Nanobody substitutions against a Streptomyces helix-turn-helix regulator

The surface covered by this nanobody is a mostly helical patch, with adjoining loop residues, on a helix-turn-helix transcriptional regulator from Streptomyces. All structures and outcomes here are a model's predictions, plausible but untested by experiment.

Target sequence, possibly a single domain: MPRVIPPDPRLLERRRRIAAQIRAARLHANLSQQDVIRRTGMDRSAYQDVEAGRTSPLLDNLLRISDAIGVPLSDLVREEGPPASGSP

Starting nanobody: QVQLVESGGSLVQPGGSLRLSCAASGRGVSDLTIGWFRQAPGKEREFVAAIGWSNGRTNYADSAKGRFTLSRDNTKNTVYLQMNSLKPDDTAVYYCAADYSRYLVRDAEAYFYWGQGTQVTVSS

The two are predicted to dock like this:
């Protein structure tokens, strides 16, 4: 019997935030979506879904996107640091 | 999760001044880029200005240069938009927005977190 893990709202929020960061990096590099699609070899709709936060891309696709844009992967996936010791 | 609350919008006369505030709360606030956007009735949302929280770098729309100034108060986790020489064309709902990108982009779709907006009306 397959098990379905309910969507984690925080996971979905983090996905959408990363998608927005990818879009920001692309725009900063003065690249169109078509430029990134061409450089990565990704399917057009698959890339568009990544930037819209609709899918969870494979790590290799994130690496290809970072190479296509010319930034390290860390720029695309940056999140806040952990809270200070003793904080919730 | 980051929450943004704008304040300071009001009715002012042409030529007047107004200071908007964007109070940020949540995790990682010091890593944010804060952008200001505005939307007049029947128009698309328009970039006004952006500031990087940690480094203080700014990017202003042409319509804001020379009249609007961004500043920040790290002790209050608040960014201010000082608006001088206001014109009727500045009438809009002003939104602050945030993202962890440090690129100060003008595109609203690059910003993930959004406030509820504050109304600025410039009218005699």
């Amino acid at each position: 019997m397959p098990r379905v893990i309910p969507p984690d709202p925080r996971l979905l929020e983090r996905r959408r935030r990363i998608a927005a960061q990818i879009r920001a990096a692309r725009l900063h590099a003065n690249l169109s979506q078509q430029d990134v699609i061409r450089r990565t070899g990704m399917d057009r709709s698959a890339y568009q879904d990544v930037e819209a936060g609709r899918t969870s891309p494979l790590l290799d696709n994130l690496l290809r996107i970072s190479d296509a844009i010319g930034v390290p992967l860390s720029d695309l996936v940056r999140e806040e640091g952990p809270p200070a010791s003793g904080s919730p | 999760q980051v929450q943004l609350v704008e304040s300071g919008g009001s009715l002012v006369q042409p030529g007047g001044s107004l200071r908007l505030s964007c109070a940020a709360s949540g995790r990682g606030v010091s890593d944010l880029t804060i952008g200001w956007f505005r939307q007049a009735p029947g128009k698309e949302r328009e970039f006004v200005a952006a500031i990087g929280w940690s480094n203080g770098r700014t990017n202003y729309a042409d319509s804001a240069k020379g009249r609007f100034t961004l500043s920040r108060d790290n002790t209050k986790n608040t960014v201010y938009l000082q608006m001088n020489s206001l014109k009727p064309d500045d009438t809009a709902v002003y939104y602050c927005a945030a993202d962890y990108s440090r690129y100060l982009v003008r595109d609203a779709e690059a910003y993930f977190y959004w406030g509820q907006g504050t109304q600025v009306t410039v009218s005699s």

Numbering runs sequentially along each chain rather than following an antibody scheme, and residues belong to the nanobody unless marked as the target's. Each mutant is made from and compared with the reference, the best design so far. The first reference is the starting nanobody, which the model cannot place reliably on the target.

Q: What happens with G52R in CDR2, together with D107N and A108E in CDR3?

A: The mutant is predicted to bind better and becomes the reference. It has a defined pose, in which Arg52 forms a salt bridge with target Glu80 and Asn107 rests against target Leu27. Glu108 makes no lasting contact. The new charge pair may help anchor the nanobody, but no substitution can be credited alone.

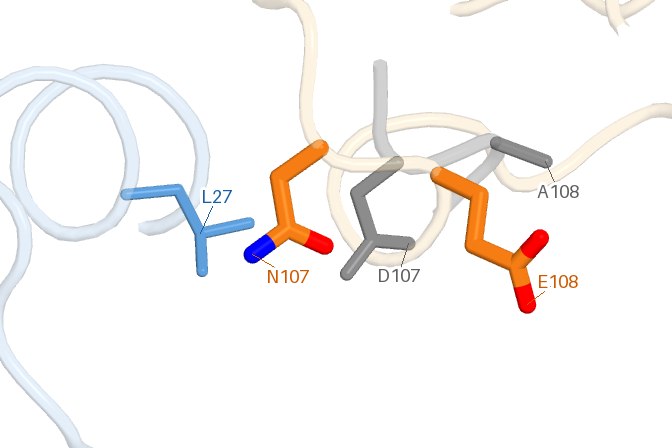
D107N and A108E near target Leu27, with old side chains gray, new ones orange and target residues blue. Throughout, dashed lines are the polar contacts of just the one model drawn; a bond that most other predictions lack is treated as absent in the text.

Q: How do D99V and R106P, both in CDR3, fare?

A: They outperform the reference in silico and are carried forward. Asp99 only grazed target Ala20, whereas Val99 packs against target Gln21. Position 106 has no stable contact before or after. The pose shifts: Arg27 replaces Arg52 as the partner of target Glu80, Tyr103 settles against target Asp75, and Asp31 loses its salt bridge to target Arg17. Better packing or a stiffer loop could be responsible.

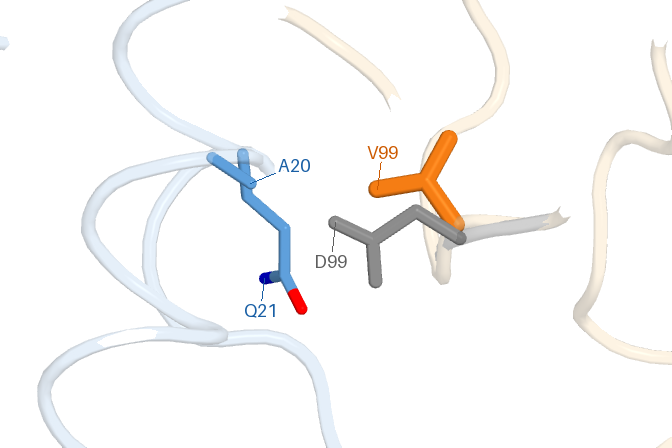
D99V with target Ala20 and Gln21, the two designs overlaid.

Q: What does V99S do in CDR3?

A: Predicted binding is far worse, so Val99 stays. Valine lay against target Gln21, and with serine the model finds no reliable pose. A small, branched, nonpolar side chain seems to support this part of the loop better than a polar one.

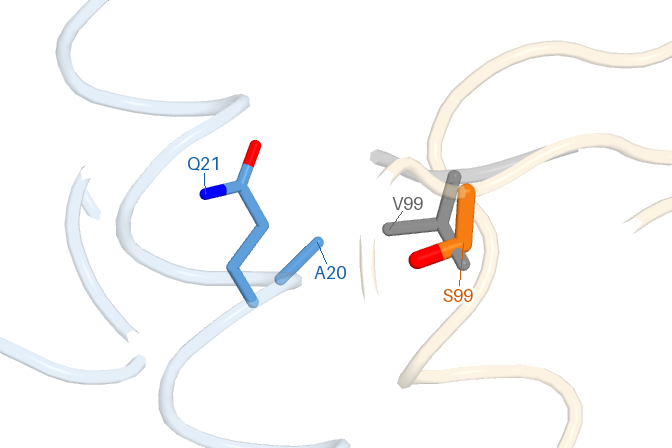
V99S with target Ala20 and Gln21, the two designs overlaid.

Q: What follows from Y100W and R102N in CDR3?

A: The mutant performs about the same in silico and is not kept. Trp100 still packs on target Arg17 but lacks the tyrosine's hydrogen bond to target Glu80. Position 102 trades a salt bridge with target Asp75 for hydrogen bonding to target Gln21. The pose shifts, and gains and losses may cancel.

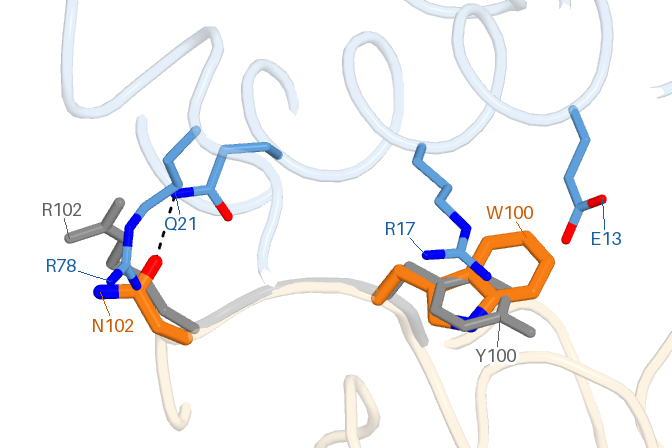
Y100W and R102N, overlaid, with target Glu13, Arg17, Gln21 and Arg78.

Q: How does R27K in CDR1 compare?

A: Predicted binding is essentially unchanged, and Arg27 remains. The arginine formed a salt bridge with target Glu80 and leaned on target Pro83, while lysine only brushes that glutamate. These contacts apparently contribute little.

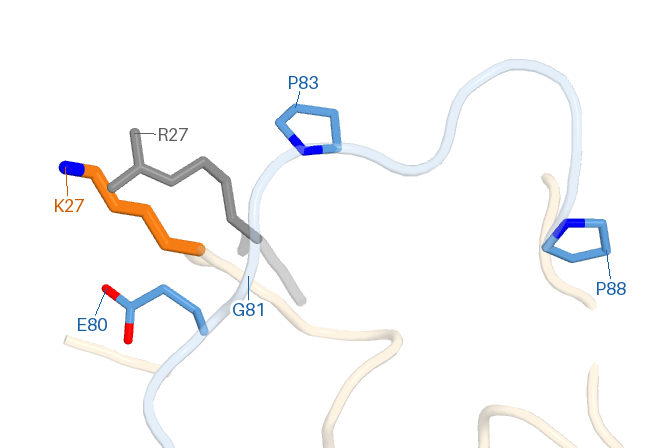
R27K with target Glu80, Gly81, Pro83 and Pro88.

Q: What is the effect of F112D in CDR3?

A: This mutant outperforms in silico and becomes the reference. Phe112 lay against target Glu13, Arg16, Arg17 and Ala20, whereas Asp112 forms a salt bridge with target Arg23. As the pose shifts, Asp31 regains target Arg17, Arg27 leaves target Glu80, and Arg102 loses its salt bridge to target Asp75. An acid plausibly suits this arginine-rich helix better than an aromatic ring.

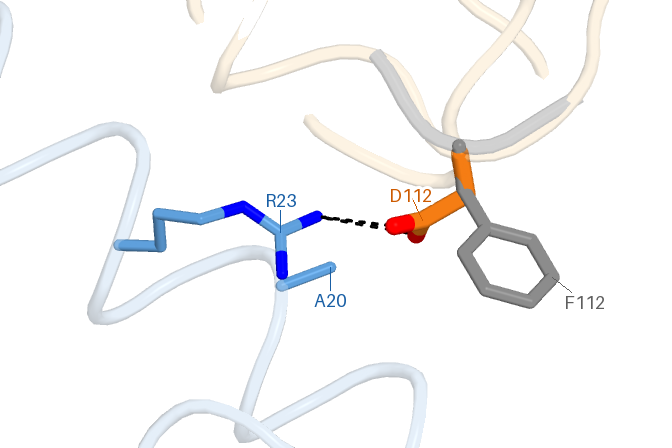
F112D with target Ala20 and Arg23, the two designs overlaid.

Q: What does S101G do in CDR3?

A: It is predicted to bind worse and is dropped. Ser101 hydrogen bonded to target Gln21, which glycine hardly reaches. Having no side chain may leave a gap or make the loop too flexible.

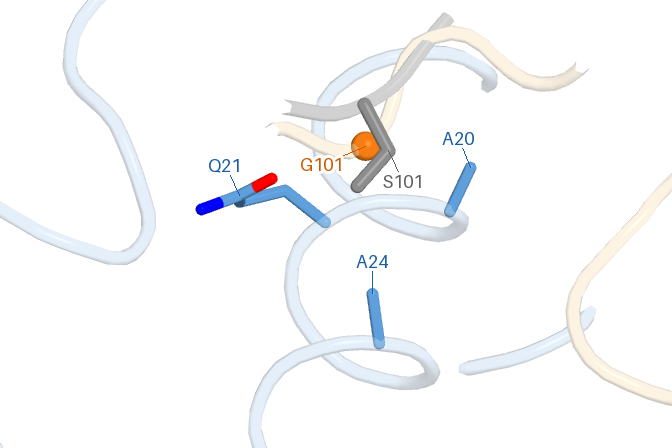
S101G with target Ala20, Gln21 and Ala24.

Q: How does D31T in CDR1 fare?

A: The mutant underperforms in silico, so Asp31 stays. Aspartate formed a salt bridge with target Arg17 while sitting close to the like charge of target Glu80. Threonine packs against target Glu80 and Gly81 but cannot pair charges. The salt bridge appears to be worth more than the repulsion costs.

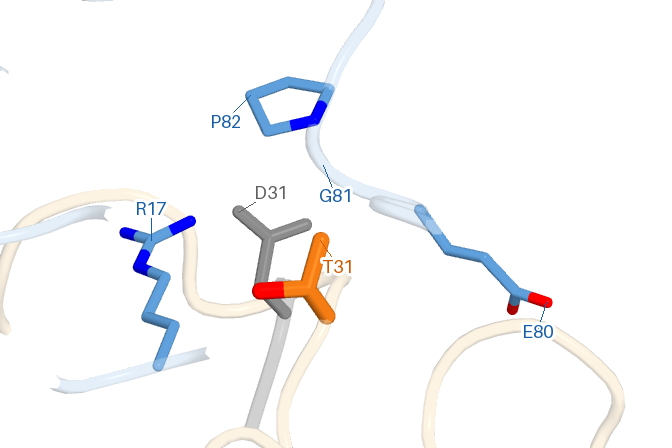
D31T with target Arg17, Glu80, Gly81 and Pro82.

Q: What comes of R102K and D112N in CDR3?

A: The pair is predicted to bind far worse and is discarded. Arg102 hydrogen bonded to target Gln21 and to the backbone of target Asp75 and Arg78. Lysine exchanges that network for a salt bridge with the aspartate. Asn112, being neutral, loses the salt bridge to target Arg23, and Arg52 loses its restored one with target Glu80. Either substitution could be costly, since similar residues do not necessarily do the same job.

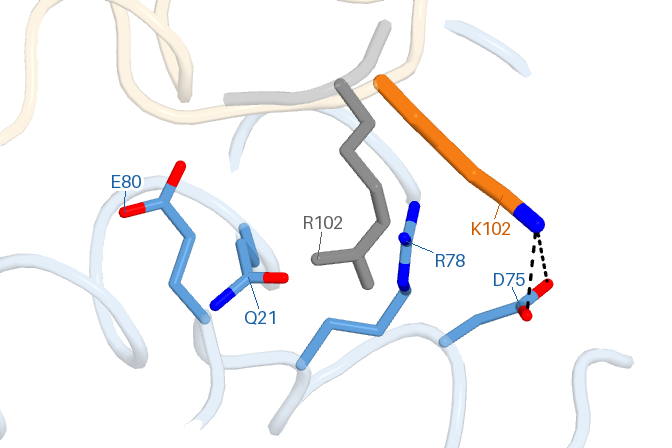
R102K with target Gln21, Asp75, Arg78 and Glu80.

Q: What about N107F and E109D in CDR3?

A: They underperform badly in silico and are not kept. Asn107 and Glu109 both rested on target Leu27, and Glu109 also formed a salt bridge with target Arg26. The mutant has no dependable pose. The ring may be too bulky, or the aspartate too short to reach.

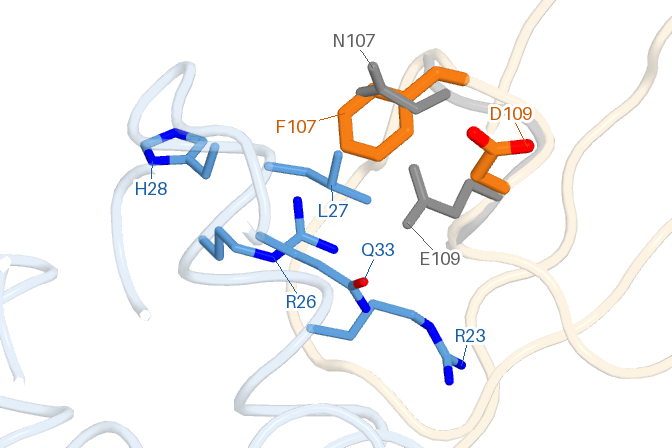
N107F and E109D, overlaid, with target Arg23, Arg26, Leu27, His28 and Gln33.

Q: What does S101A do in CDR3?

A: Alanine is predicted to bind better, making this the reference. It gives up the serine's hydrogen bond to target Gln21 and lightly touches target Ala20, Gln21 and Ala24. Arg102 now packs on target Gln21, and Tyr103 hydrogen bonds to target Asp75. Since glycine did worse, the position seems to need a small side chain, with a methyl suiting the nearby alanines better than a hydroxyl.

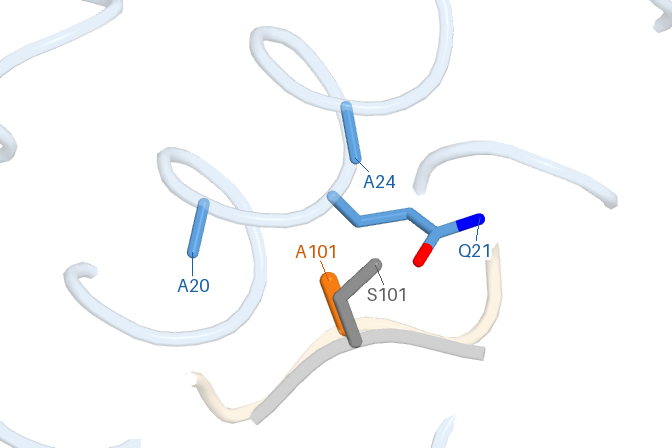
S101A with target Ala20, Gln21 and Ala24.

Q: How does R52Y in CDR2 fare alongside E109G and D112N in CDR3?

A: Predicted binding is much worse, and the reference stands. The original residues formed salt bridges with target Glu80, Arg26 and Arg23, respectively. All the replacements are uncharged, and no reliable pose remains. Lost charge pairing is a likely cause, though the individual costs are unknown.

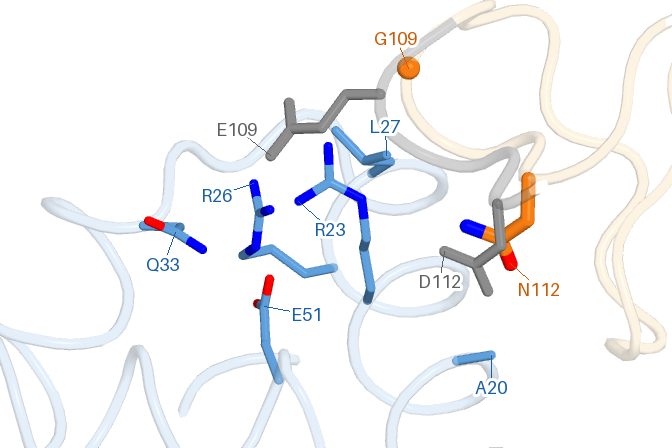
E109G and D112N with target Ala20, Arg23, Arg26, Leu27, Gln33 and Glu51.

Q: What happens with A110D in CDR3?

A: It underperforms by a wide margin in silico and is dropped. Ala110 hydrogen bonded through its backbone to target Arg23, and with aspartate the model cannot settle on a pose. Despite the nearby positive charge, there may be no room for a carboxylate beside target Ala24 and Leu27.

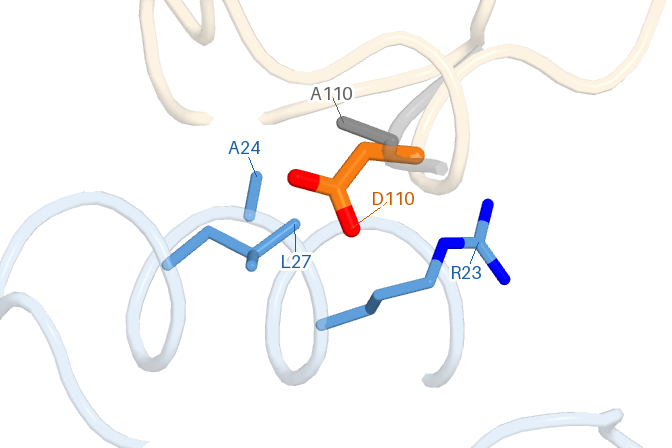
A110D with target Arg23, Ala24 and Leu27, the two designs overlaid.

Q: What do G28S and I34V do in CDR1?

A: The mutant is predicted to bind about as well as the reference, which is retained. Position 28 skims target Arg17 as either residue, and position 34 has no persistent contact. These modest changes seem to leave the interface undisturbed.

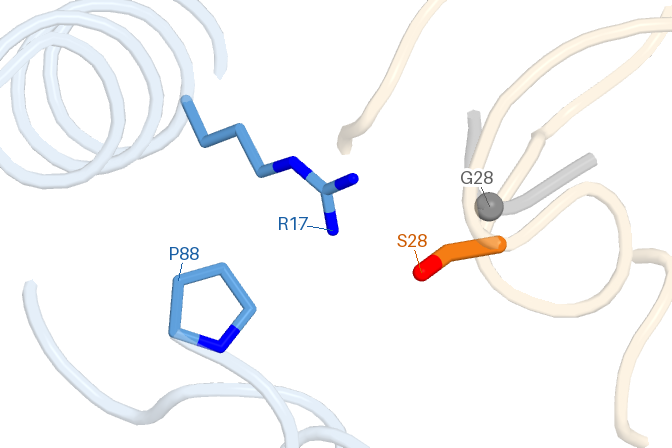
G28S with target Arg17 and Pro88.

Q: How do Y103W and D112E in CDR3 compare?

A: Together they are predicted to bind worse and are not adopted. Trp103 packs where tyrosine did, against target Gln21, Ala24, Ala25, His28 and Asp75, but loses the hydrogen bond to that aspartate. The longer Glu112 pairs with target Arg16 instead of Arg23, and Arg102 loses its hold on target Arg78. Preserving aromatic character and charge is apparently not enough.

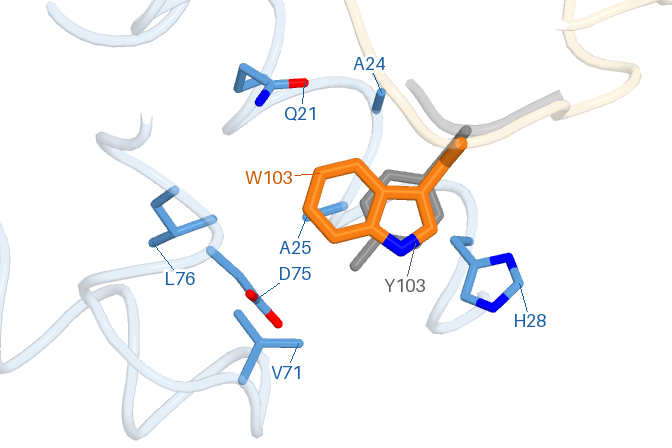
Y103W with target Gln21, Ala24, Ala25, His28, Val71, Asp75 and Leu76.

Q: What results from R27N in CDR1 with Y100R and R102Y in CDR3?

A: The mutant falls far short in silico and is discarded. Asn27 loses the salt bridge that Arg27 now makes with target Glu13. Arg100 packs on target Arg17 as tyrosine did, but brings like charges together. Tyr102 keeps much of the arginine's network and adds packing on target Glu80 and Gly81, while Tyr103 loses its hydrogen bond to target Asp75. Poorer charge matching may outweigh the added packing.

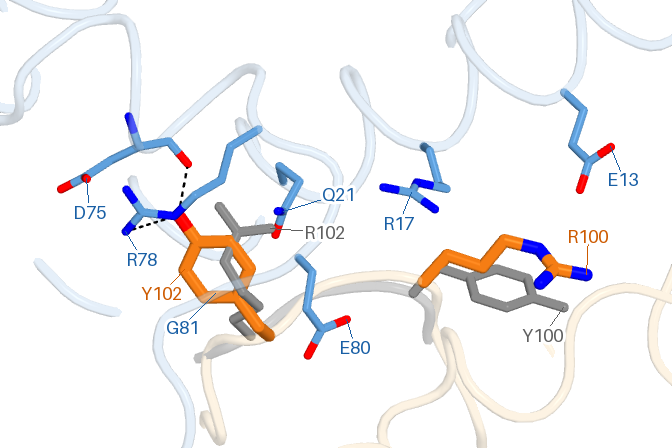
Y100R and R102Y with target Glu13, Arg17, Gln21, Asp75, Arg78, Glu80 and Gly81.

Q: What about R52G in CDR2 with V105H and D112I in CDR3?

A: This combination is predicted to bind far worse, leaving the reference in place. It removes salt bridges to target Glu80 and Arg23, and puts a larger, polar ring where Val105 nestled against target Leu27 and His28. Any of these could explain why no trustworthy pose emerges.

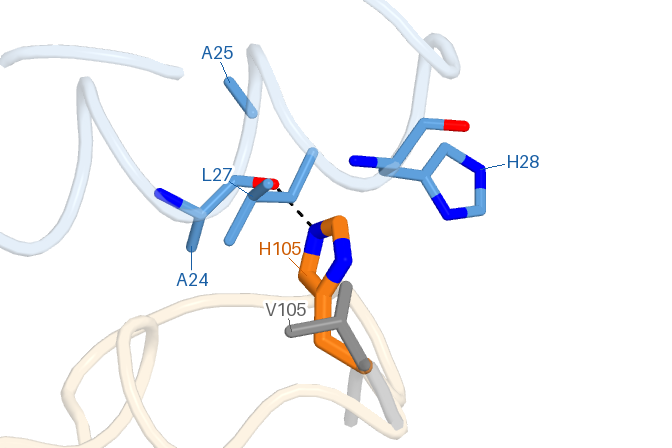
V105H with target Ala24, Ala25, Leu27 and His28.

Q: How do Y103H, E109I and D112W in CDR3 fare?

A: They underperform severely in silico and are not carried forward. Histidine is smaller than the extensively packed Tyr103, and nonpolar residues replace the acids that paired with target Arg26 and Arg23. The model finds no convincing pose, and the causes cannot be separated.

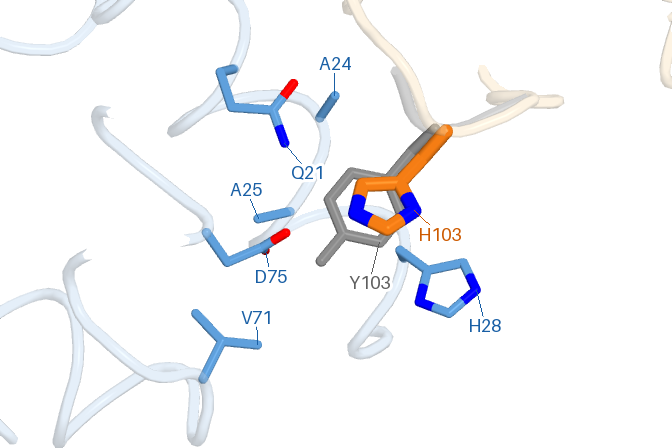
Y103H, overlaid, with target Gln21, Ala24, Ala25, His28, Val71 and Asp75.

Q: What does N55S do in CDR2?

A: It makes no appreciable difference in silico, so Asn55 stays. Neither residue holds a contact with the target, which probably explains the tolerance.

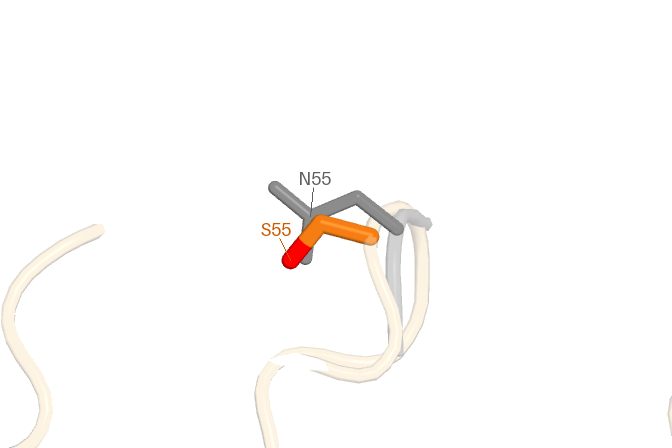
N55S, with no target residue close enough to be drawn.

The best design overall is the reference established by S101A, carrying G52R, D99V, S101A, R106P, D107N, A108E and F112D. It is predicted to bind far better than the starting nanobody, with a confidently modelled interface.

Final sequence: QVQLVESGGSLVQPGGSLRLSCAASGRGVSDLTIGWFRQAPGKEREFVAAIRWSNGRTNYADSAKGRFTLSRDNTKNTVYLQMNSLKPDDTAVYYCAAVYARYLVPNEEAYDYWGQGTQVTVSS

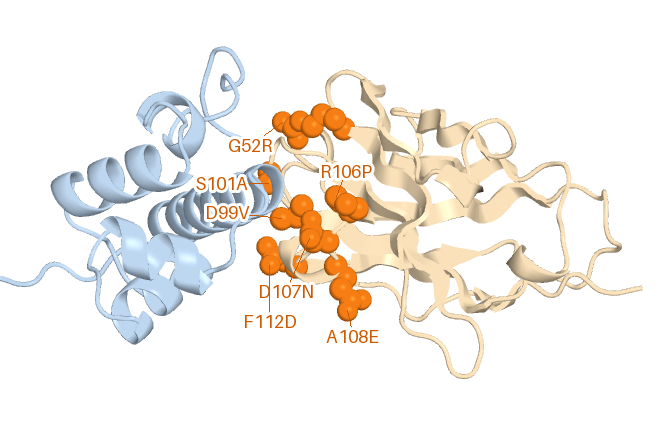
The final complex, with the target pale blue, the nanobody pale orange and side chains that differ from the start as orange spheres.

The predictions favor a CDR3 that fits closely against the target helix from Ala20 to His28. That means valine at 99, although it is not a steady contact in the final pose, and alanine at 101 and 110. Tyr103 supplies broad packing and a hydroxyl for target Asp75, Arg102 reaches the target backbone at Asp75 and Arg78, and Val105 and Asn107 cover target Leu27. Around this core, the model favors matched charges: Asp31 for target Arg17, Asp112 for target Arg23, Glu109 for target Arg26 and Arg52 for target Glu80. Support is most direct at 31, 99, 101, 110 and 112, which were changed singly, while 28, 34 and 55 tolerate the mild changes tried.

The predictions argue against serine at 99, glycine at 101, aspartate at 110 and threonine at 31. They also disfavor combinations that remove the acids facing the target's arginines or alter their reach.